# Reshaping a minibinder against an RNA polymerase sigma factor

The surface we are looking at belongs to an RNA polymerase sigma factor, and it is built mostly from helices near the two ends of the chain shown here. It offers a small patch of phenylalanines and a tryptophan, surrounded by charges of both signs. A helical minibinder of 94 residues covers it.

Here is the target: MQSSKKDNLFSSAEGKLYNYKKIKAEIEKIDIDMQMIKNDYRGCSGVEIKEKTSKTYDIKSVIEIETEEKEKKIALKEKEKRHKELIIEKIDNAMKILSEEEKKIVQYKYFSSSRTSWEYVGRMIGFSASKCKQMRFDIIDKIKGLL

And here is the starting binder: SGALQAEIARKLVELRGTYEEARRLIKQAIEQVKKDGKLSEAQKRAEIADLRQILKNVENKYNAVLAKPGDPNYLQMIEDVIDQIEVRIYHLKQ

Co-folded model of the target and the binder:
Amino acid sequence: MQSSKKDNLFSSAEGKLYNYKKIKAEIEKIDIDMQMIKNDYRGCSGVEIKEKTSKTYDIKSVIEIETEEKEKKIALKEKEKRHKELIIEKIDNAMKILSEEEKKIVQYKYFSSSRTSWEYVGRMIGFSASKCKQMRFDIIDKIKGLL
Amino acid sequence: SGALQAEIARKLVELRGTYEEARRLIKQAIEQVKKDGKLSEAQKRAEIADLRQILKNVENKYNAVLAKPGDPNYLQMIEDVIDQIEVRIYHLKQ
């Protein structure tokens, strides 16, 4: 078994865990962006009123083009969102095999909004920094193949 | 990789006064990571000894920066280098 391949998998797993919170925020942003697109009807209710008093053929063609453009934008965003959701689902699934103490190490070290020291992680969990580092090696070795 | 080596070198340039020595030590650590596939137990022990010497030198630089008012970004960069070396030692001992 190649040790360099294992080292790459270890580093890749840590990178994915470090990005977990950012990816979750990006999913929320995509949902907001899609709602803004859906709510931008450019006066569709006003168009319905004017259709009773004006030529409807030109107005209907504009509405159809705008609807198709919105649907294409939303579909692209849904595809992007699904890709990010799958990344999160892999991490969440991998977390299931960890003990509660191991989950806390991942949460304080990787899921925080800023880089944290091992001394900080140890203080928050009640272990020494050295013990947390050892547990981290065990954690990443357990889950790297699932990410 | 070359990108990782370049990033470590950039971060260590800001350590002042020992740039070329620190850069050589980090290049050495990166090259050892790249060469781990088919090492004998004797070669692994030799690499661990080299990495521990590099680690001691980087820790000494960290402590010197910590003892003076310093930029938290420097301390974080040195902590990241220390962690990478420790990860490499862990894999060599497996």
């Amino acid at each position: 078994m190649q040790s360099s391949k294992k080292d790459n998998l270890f580093s890749s797993a840590e990178g994915k865990l470090y990005n977990y919170k950012k990816i979750k925020a990006e999913i929320e942003k995509i949902d907001i962006d899609m709602q803004m697109i859906k709510n931008d009807y450019r006066g569709c209710s006003g168009v319905e009123i004017k259709e009773k008093t004006s030529k409807t053929y030109d107005i209907k063609s504009v509405i159809e083009i705008e609807t198709e453009e919105k649907e294409k934008k939303i579909a692209l965003k849904e595809k992007e969102k699904r890709h990010k959701e799958l990344i999160i689902e892999k991490i969440d699934n991998a977390m299931k095999i960890l003990s509660e103490e191991e989950k806390k190490i991942v949460q304080y070290k990787y899921f925080s909004s800023s880089r944290t020291s091992w001394e900080y992680v140890g203080r928050m969990i009640g272990f020494s920094a050295s013990k947390c580092k050892q547990m981290r090696f065990d954690i990443i070795d357990k889950i790297k193949g699932l990410l | 990789s070359g990108a990782l080596q370049a990033e470590i070198a950039r971060k260590l340039v800001e350590l002042r006064g020992t740039y070329e020595e620190a850069r050589r030590l980090i290049k050495q650590a990166i090259e050892q990571v790249k060469k781990d596939g088919k090492l004998s137990e004797a070669q692994k022990r030799a690499e661990i000894a080299d990495l521990r010497q590099i680690l001691k030198n980087v820790e000494n630089k960290y402590n010197a920066v910590l003892a003076k008012p310093g930029d938290p970004n420097y301390l974080q960069m040195i902590e990241d280098v220390i962690d990478q070396i420790e990860v490499r030692i862990y894999h060599l001992k497996q």

The binder starts out making its contacts through its third helix. Its V87 rests on the target's F10 and F137, with Y90 and H91 alongside. Its D80, D83, E86 and R88 form salt bridges with the target's R115, R136, K133 and D7, respectively.

Every structure and outcome here is computed, and none is measured. Each trial makes one substitution in the best design so far and is compared with that design.

## Trial 1: V87L

We begin with V87L, which ranks worse than the starting design. Valine, on helix 3, lies against the target's F10 and F137, whereas the leucine variant cannot be placed reliably on the target. Both side chains are hydrophobic, so the difficulty may be leucine's longer reach and different branching. We keep valine.

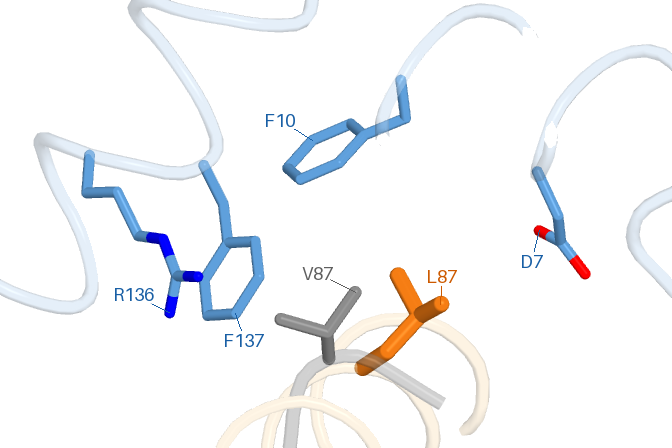
V87L beside target D7, F10, R136 and F137, with the old side chain in gray, the new one in orange and target residues in blue. Each close-up shows one of several predicted models, with close polar atoms joined by dashes; a bond that most other predictions lack is treated as absent in the text.

## Trial 2: R88I

One position along, R88I is predicted to be strongly advantageous. Arginine forms a salt bridge with the target's D7, while isoleucine only grazes it, and the binder shifts. On helix 1, binder K11 now pairs with target E119, and binder E14 pairs with target K133, although it also nears the negative E119. Binder D83 moves away from the target's own E14, a like charge, and gives up its salt bridge with R136. Binder V87 leaves target F137.

A shorter side chain plausibly allows a better overall fit, worth more than the lost contacts. We carry I88 forward.

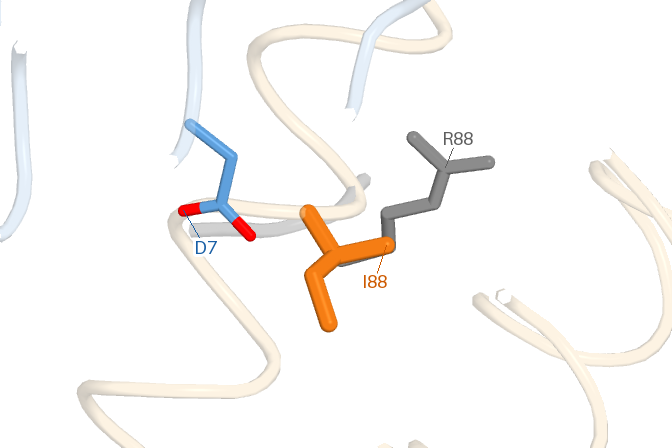
R88I next to the target's D7.

## Trial 3: Y90R

Y90R is computed to be highly unfavorable. The tyrosine, near the end of helix 3, leans on target F137 and D141 and hydrogen-bonds to D141. Arginine could in principle pair with that aspartate, yet no dependable binding arrangement emerges. This suggests that a charge cannot replace the ring's packing, and Y90 stays.

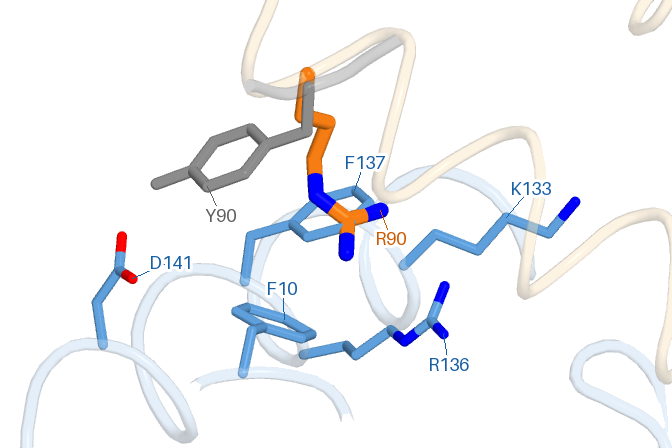
Y90R laid onto the earlier design's pose, near target F10, F137 and D141.

## Trial 4: D83Q

With D83Q, the design ranks far worse. In the shifted pose, this helix 3 aspartate forms a salt bridge with target K109 and a hydrogen bond with W118, while its backbone hydrogen-bonds to R136. Glutamine leaves the binder's placement uncertain. It is both neutral and longer, and either change could upset this polar network. We retain D83.

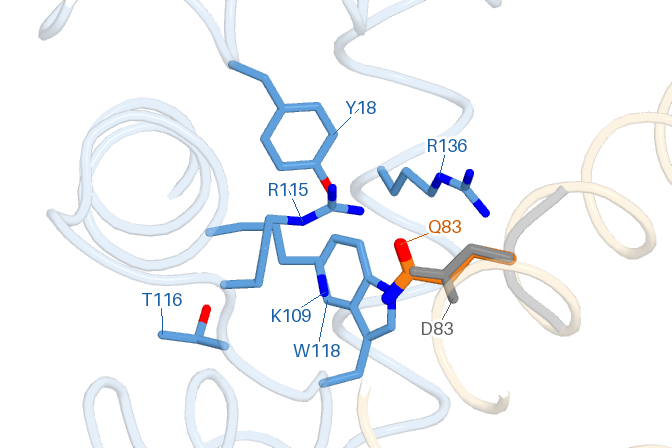
D83Q superimposed on the earlier design's pose, among target residues including K109, W118 and R136.

## Trial 5: D50N

On helix 2, D50N is predicted to be tolerated, with essentially no change in rank. The aspartate has no consistent partner on the target in this design, and asparagine only brushes target S4. The charge seems to matter little in this pose, and we continue with D50.

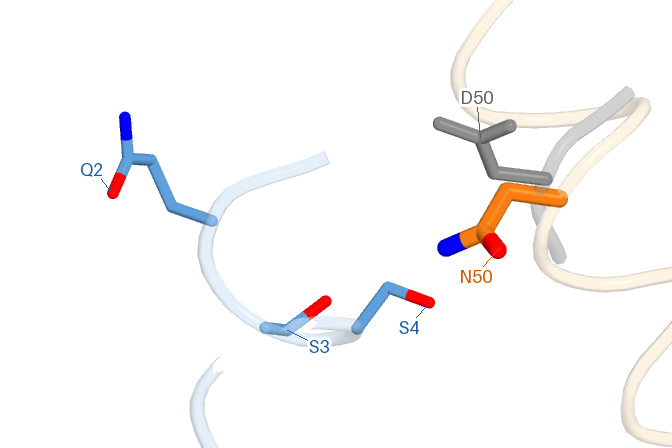
D50N with target Q2, S3 and S4.

## Trial 6: E47T

E47T, also on helix 2, ranks about level with the best design so far. Neither the long, acidic glutamate nor the short, neutral threonine keeps in contact with the target, which probably explains the indifference. The substitution is not carried forward.

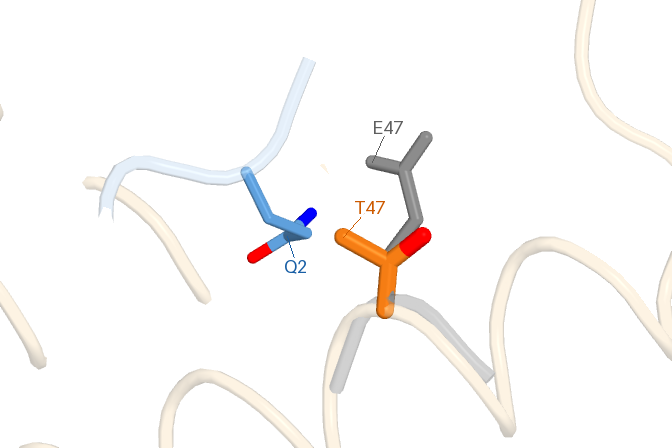
E47T and the target's Q2.

## Trial 7: E79P

By the score, E79P is inferior. The glutamate on helix 3 touches target S117 and sits near the similarly charged E119. Proline has no lasting contact with the target, and the salt bridge from binder K11 to target E119 disappears too. Because proline lacks the backbone NH that helical hydrogen bonds use, it may distort this part of the helix. E79 remains.

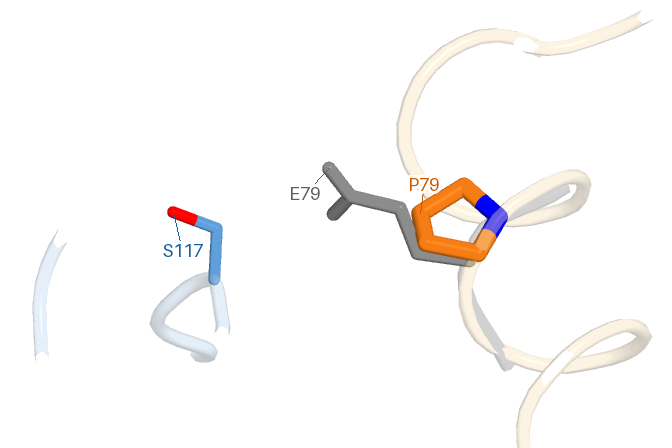
E79P beside target S117.

## Trial 8: I88P

I88P is computed to be favorable. Where isoleucine only skims target D7, proline nestles against it. Over on helix 2, binder D50 gains hydrogen bonds to the backbone of target S3 and S4 and to the S4 side chain.

Why might proline suit this spot? Position 88 is near the end of the helix, where a distortion may cost less, and the compact ring may let the target's N-terminal segment come closer. The P88 variant becomes the best design so far.

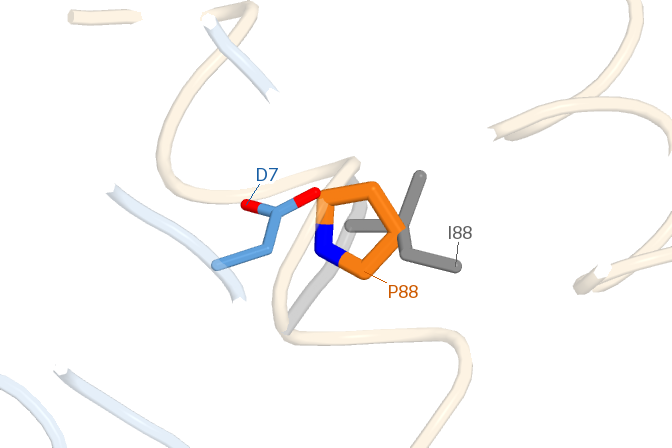
I88P alongside target D7.

## Trial 9: H91R

The substitution H91R is predicted to be severely damaging. Histidine, late in helix 3, fits against target K6 and F10 and hydrogen-bonds to D7. Arginine makes salt bridges with target D7 and D141 instead, but approaches the positive K144. Meanwhile binder D50 loses its contact with target Q2 and its bonds to the S3 and S4 backbone. The new salt bridges apparently cannot repay the lost fit, so we keep H91.

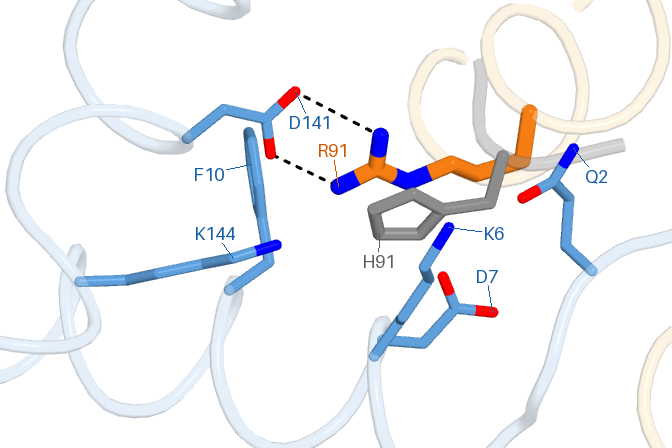
H91R among target K6, D7, F10, D141 and K144.

## Trial 10: P88Y

P88Y ranks far worse. Tyrosine lies against target D7 just as proline does, so that contact alone tells us little. The difference shows at binder D50, which lets go of target Q2 and the backbone of S3 and S4. A bulky ring may hold that segment away, which fits the poor showing of the long arginine here. Proline stays.

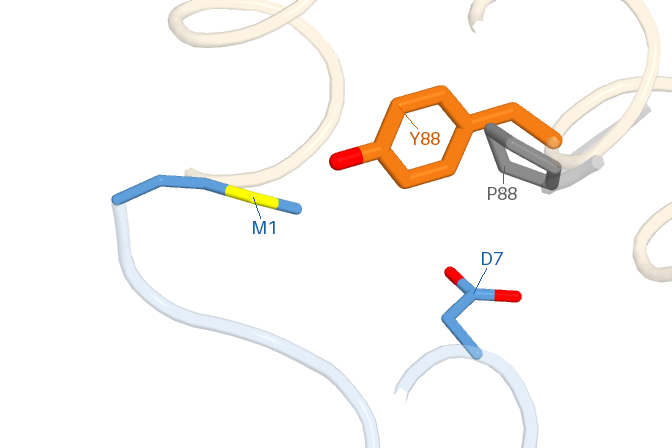
P88Y with target M1 and D7.

## Trial 11: I54E

Back on helix 2, I54E is computed to be unfavorable. Isoleucine supports target S3 and S4, whereas glutamate gives up that packing and brings a negative charge near target D7. Binder D50 again loses Q2 and its bonds to the target backbone. Binder E47 gains a hydrogen bond to the backbone of target M1, and binder H91 settles against D7, but repulsion and lost packing probably outweigh these gains. We retain I54.

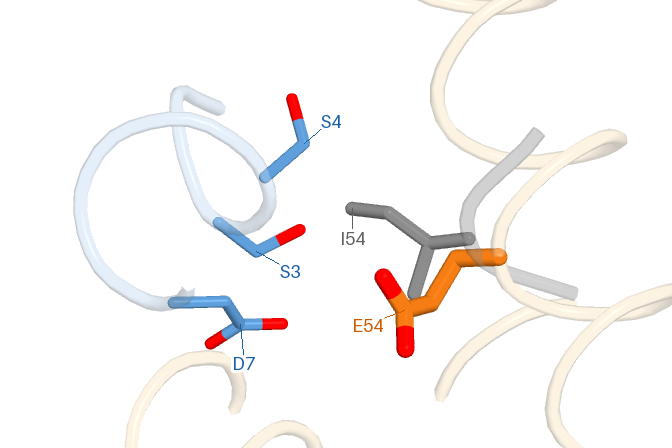
I54E near target S3, S4 and D7.

## Trial 12: E79N

E79N is neither superior nor inferior by the score. The binder's glutamate lies close to the negative target E119. Asparagine removes that pairing of like charges and makes only glancing contact with target S117. The repulsion therefore seems to cost little, and the best design so far keeps E79.

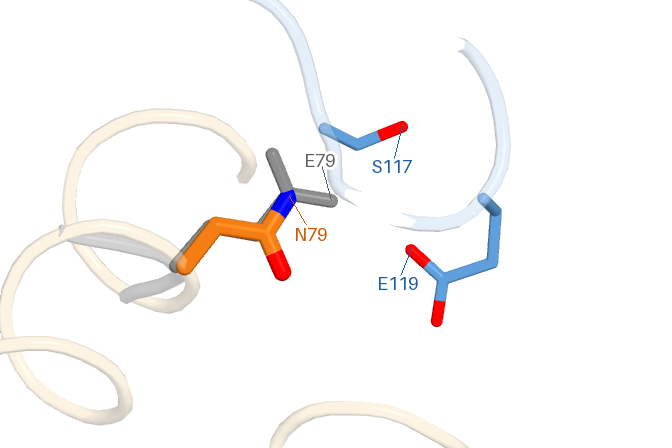
E79N with target S117 and E119.

## Trial 13: E14R

Reversing a charge on the binder's first helix with E14R is predicted to be tolerated, leaving the rank about the same. Glutamate pairs with target K133 but sits near E119. Arginine has a like-charged neighbor of its own in K133, and binder E86 stops packing against that lysine. The contacts do not readily explain why these losses cost so little. Binder E14 stays.

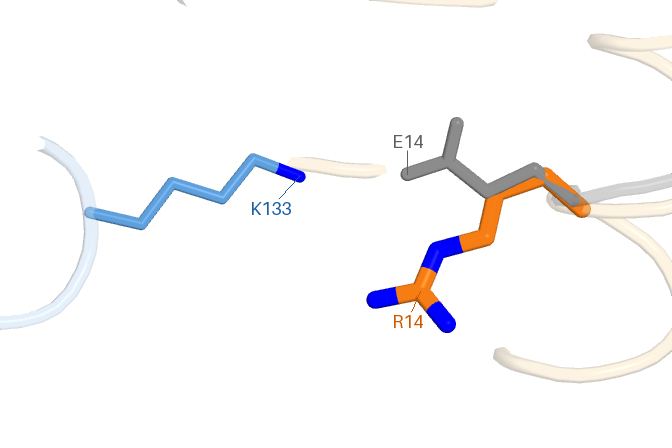
Binder substitution E14R beside target K133.

## Trial 14: E79D

E79D ranks much the same as the best design so far. Aspartate keeps the charge on a shorter side chain, which no longer approaches target E119 and just reaches S117. Since asparagine is also tolerated, proline's penalty here looks more like a backbone effect than a need for glutamate. We go on with E79.

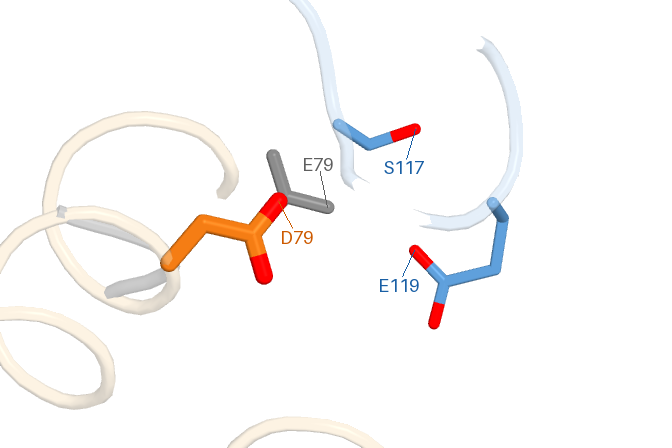
E79D near target S117 and E119.

## Trial 15: V87Q

V87Q is far inferior by the score. In the current pose, valine sits against target D7 and F10. Glutamine still touches F10 and adds hydrogen bonds to target S11 and the backbone of D7. However, binder D50 loses its hold on target Q2 and the S3 and S4 backbone. The longer, polar side chain may win its local bonds at the expense of the wider fit. We keep V87.

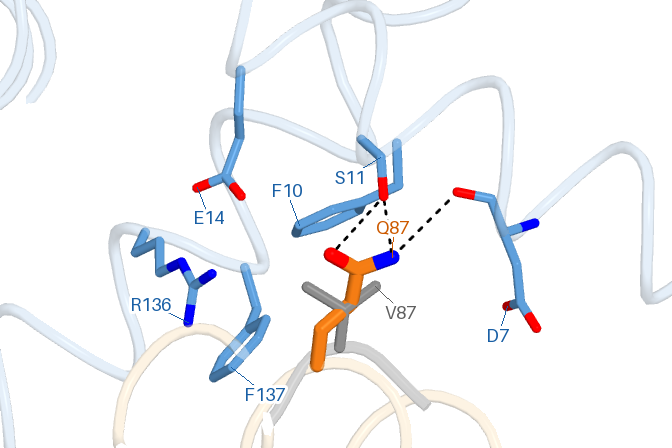
V87Q among target residues including D7, F10 and S11.

## Trial 16: Y90K

For Y90K, the computed effect is very unfavorable. Tyrosine now contacts target F10 as well as F137 and D141, and still hydrogen-bonds to D141. With lysine, as with arginine, no trustworthy pose is found. A flexible, positive side chain seems a poor replacement for a ring that meets both phenylalanines, and Y90 is retained.

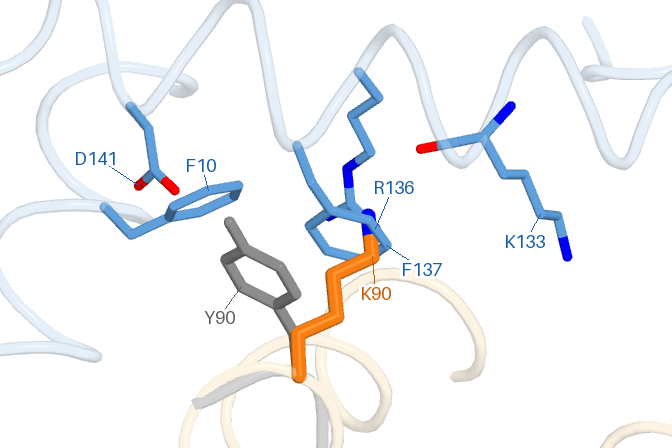
Y90K placed on the earlier design's pose, with target F10, F137 and D141.

## Trial 17: V87F

V87F is predicted to be heavily damaging. Phenylalanine preserves valine's contacts with target D7 and F10 and extends to F137, yet binder D50 once more parts from Q2 and the S3 and S4 backbone. Leucine, glutamine and phenylalanine differ in chemistry but are all larger than valine, so limited room is the likely common cause. Valine stays.

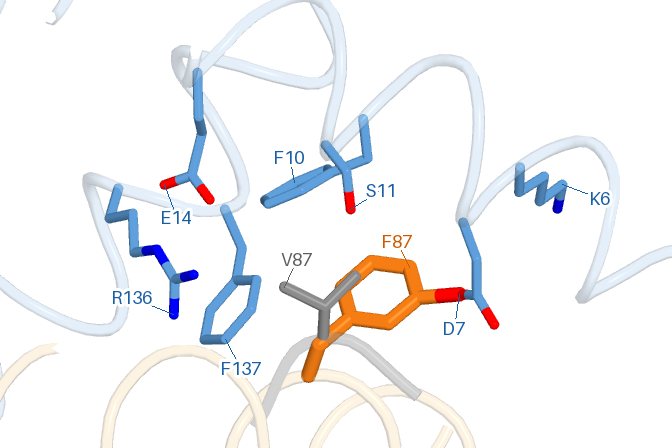
V87F with target residues including D7, F10 and F137.

## The resulting design: R88P

The overall best design comes from trial 8. It differs from the start only by R88P, reached by way of isoleucine. It ranks far better than the starting design, and its interface is predicted with confidence.

Its sequence is: SGALQAEIARKLVELRGTYEEARRLIKQAIEQVKKDGKLSEAQKRAEIADLRQILKNVENKYNAVLAKPGDPNYLQMIEDVIDQIEVPIYHLKQ

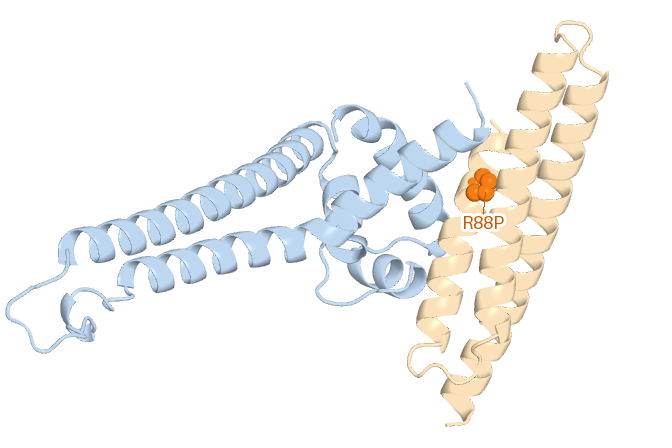
The whole final complex, with the target in pale blue, the binder in pale orange and the R88P side chain as orange spheres.

## What this target wants from a binder

The predictions favor a closely fitted third helix. That means a small hydrophobic valine at binder position 87 against target F10, and a compact residue at 88 against D7, with proline the best of those tried. They favor rings that both pack and hydrogen-bond: Y90 at target F10, F137 and D141, and H91 at target K6, D7 and F10. At 83 they favor a short acid facing target K109 and W118. Binder D80 and E86 supply further salt bridges, though neither is tested by substitution.

On helix 2, the nonpolar I54 is preferred to an acid beside the target's N-terminus. The bonds from binder D50 to that segment's backbone appear with P88 and vanish in several poorer variants, so they look like a sign of good fit, although D50 itself is varied only before they form. Binder positions 14, 47 and 79 allow more freedom.

What the predictions discourage is extra bulk at 87 or 88, long positive side chains in place of the rings at 90 and 91, glutamine at 83, an acid at 54 and proline at 79. On this surface, they appear to reward the fit of the whole binder more than any one added salt bridge or hydrogen bond.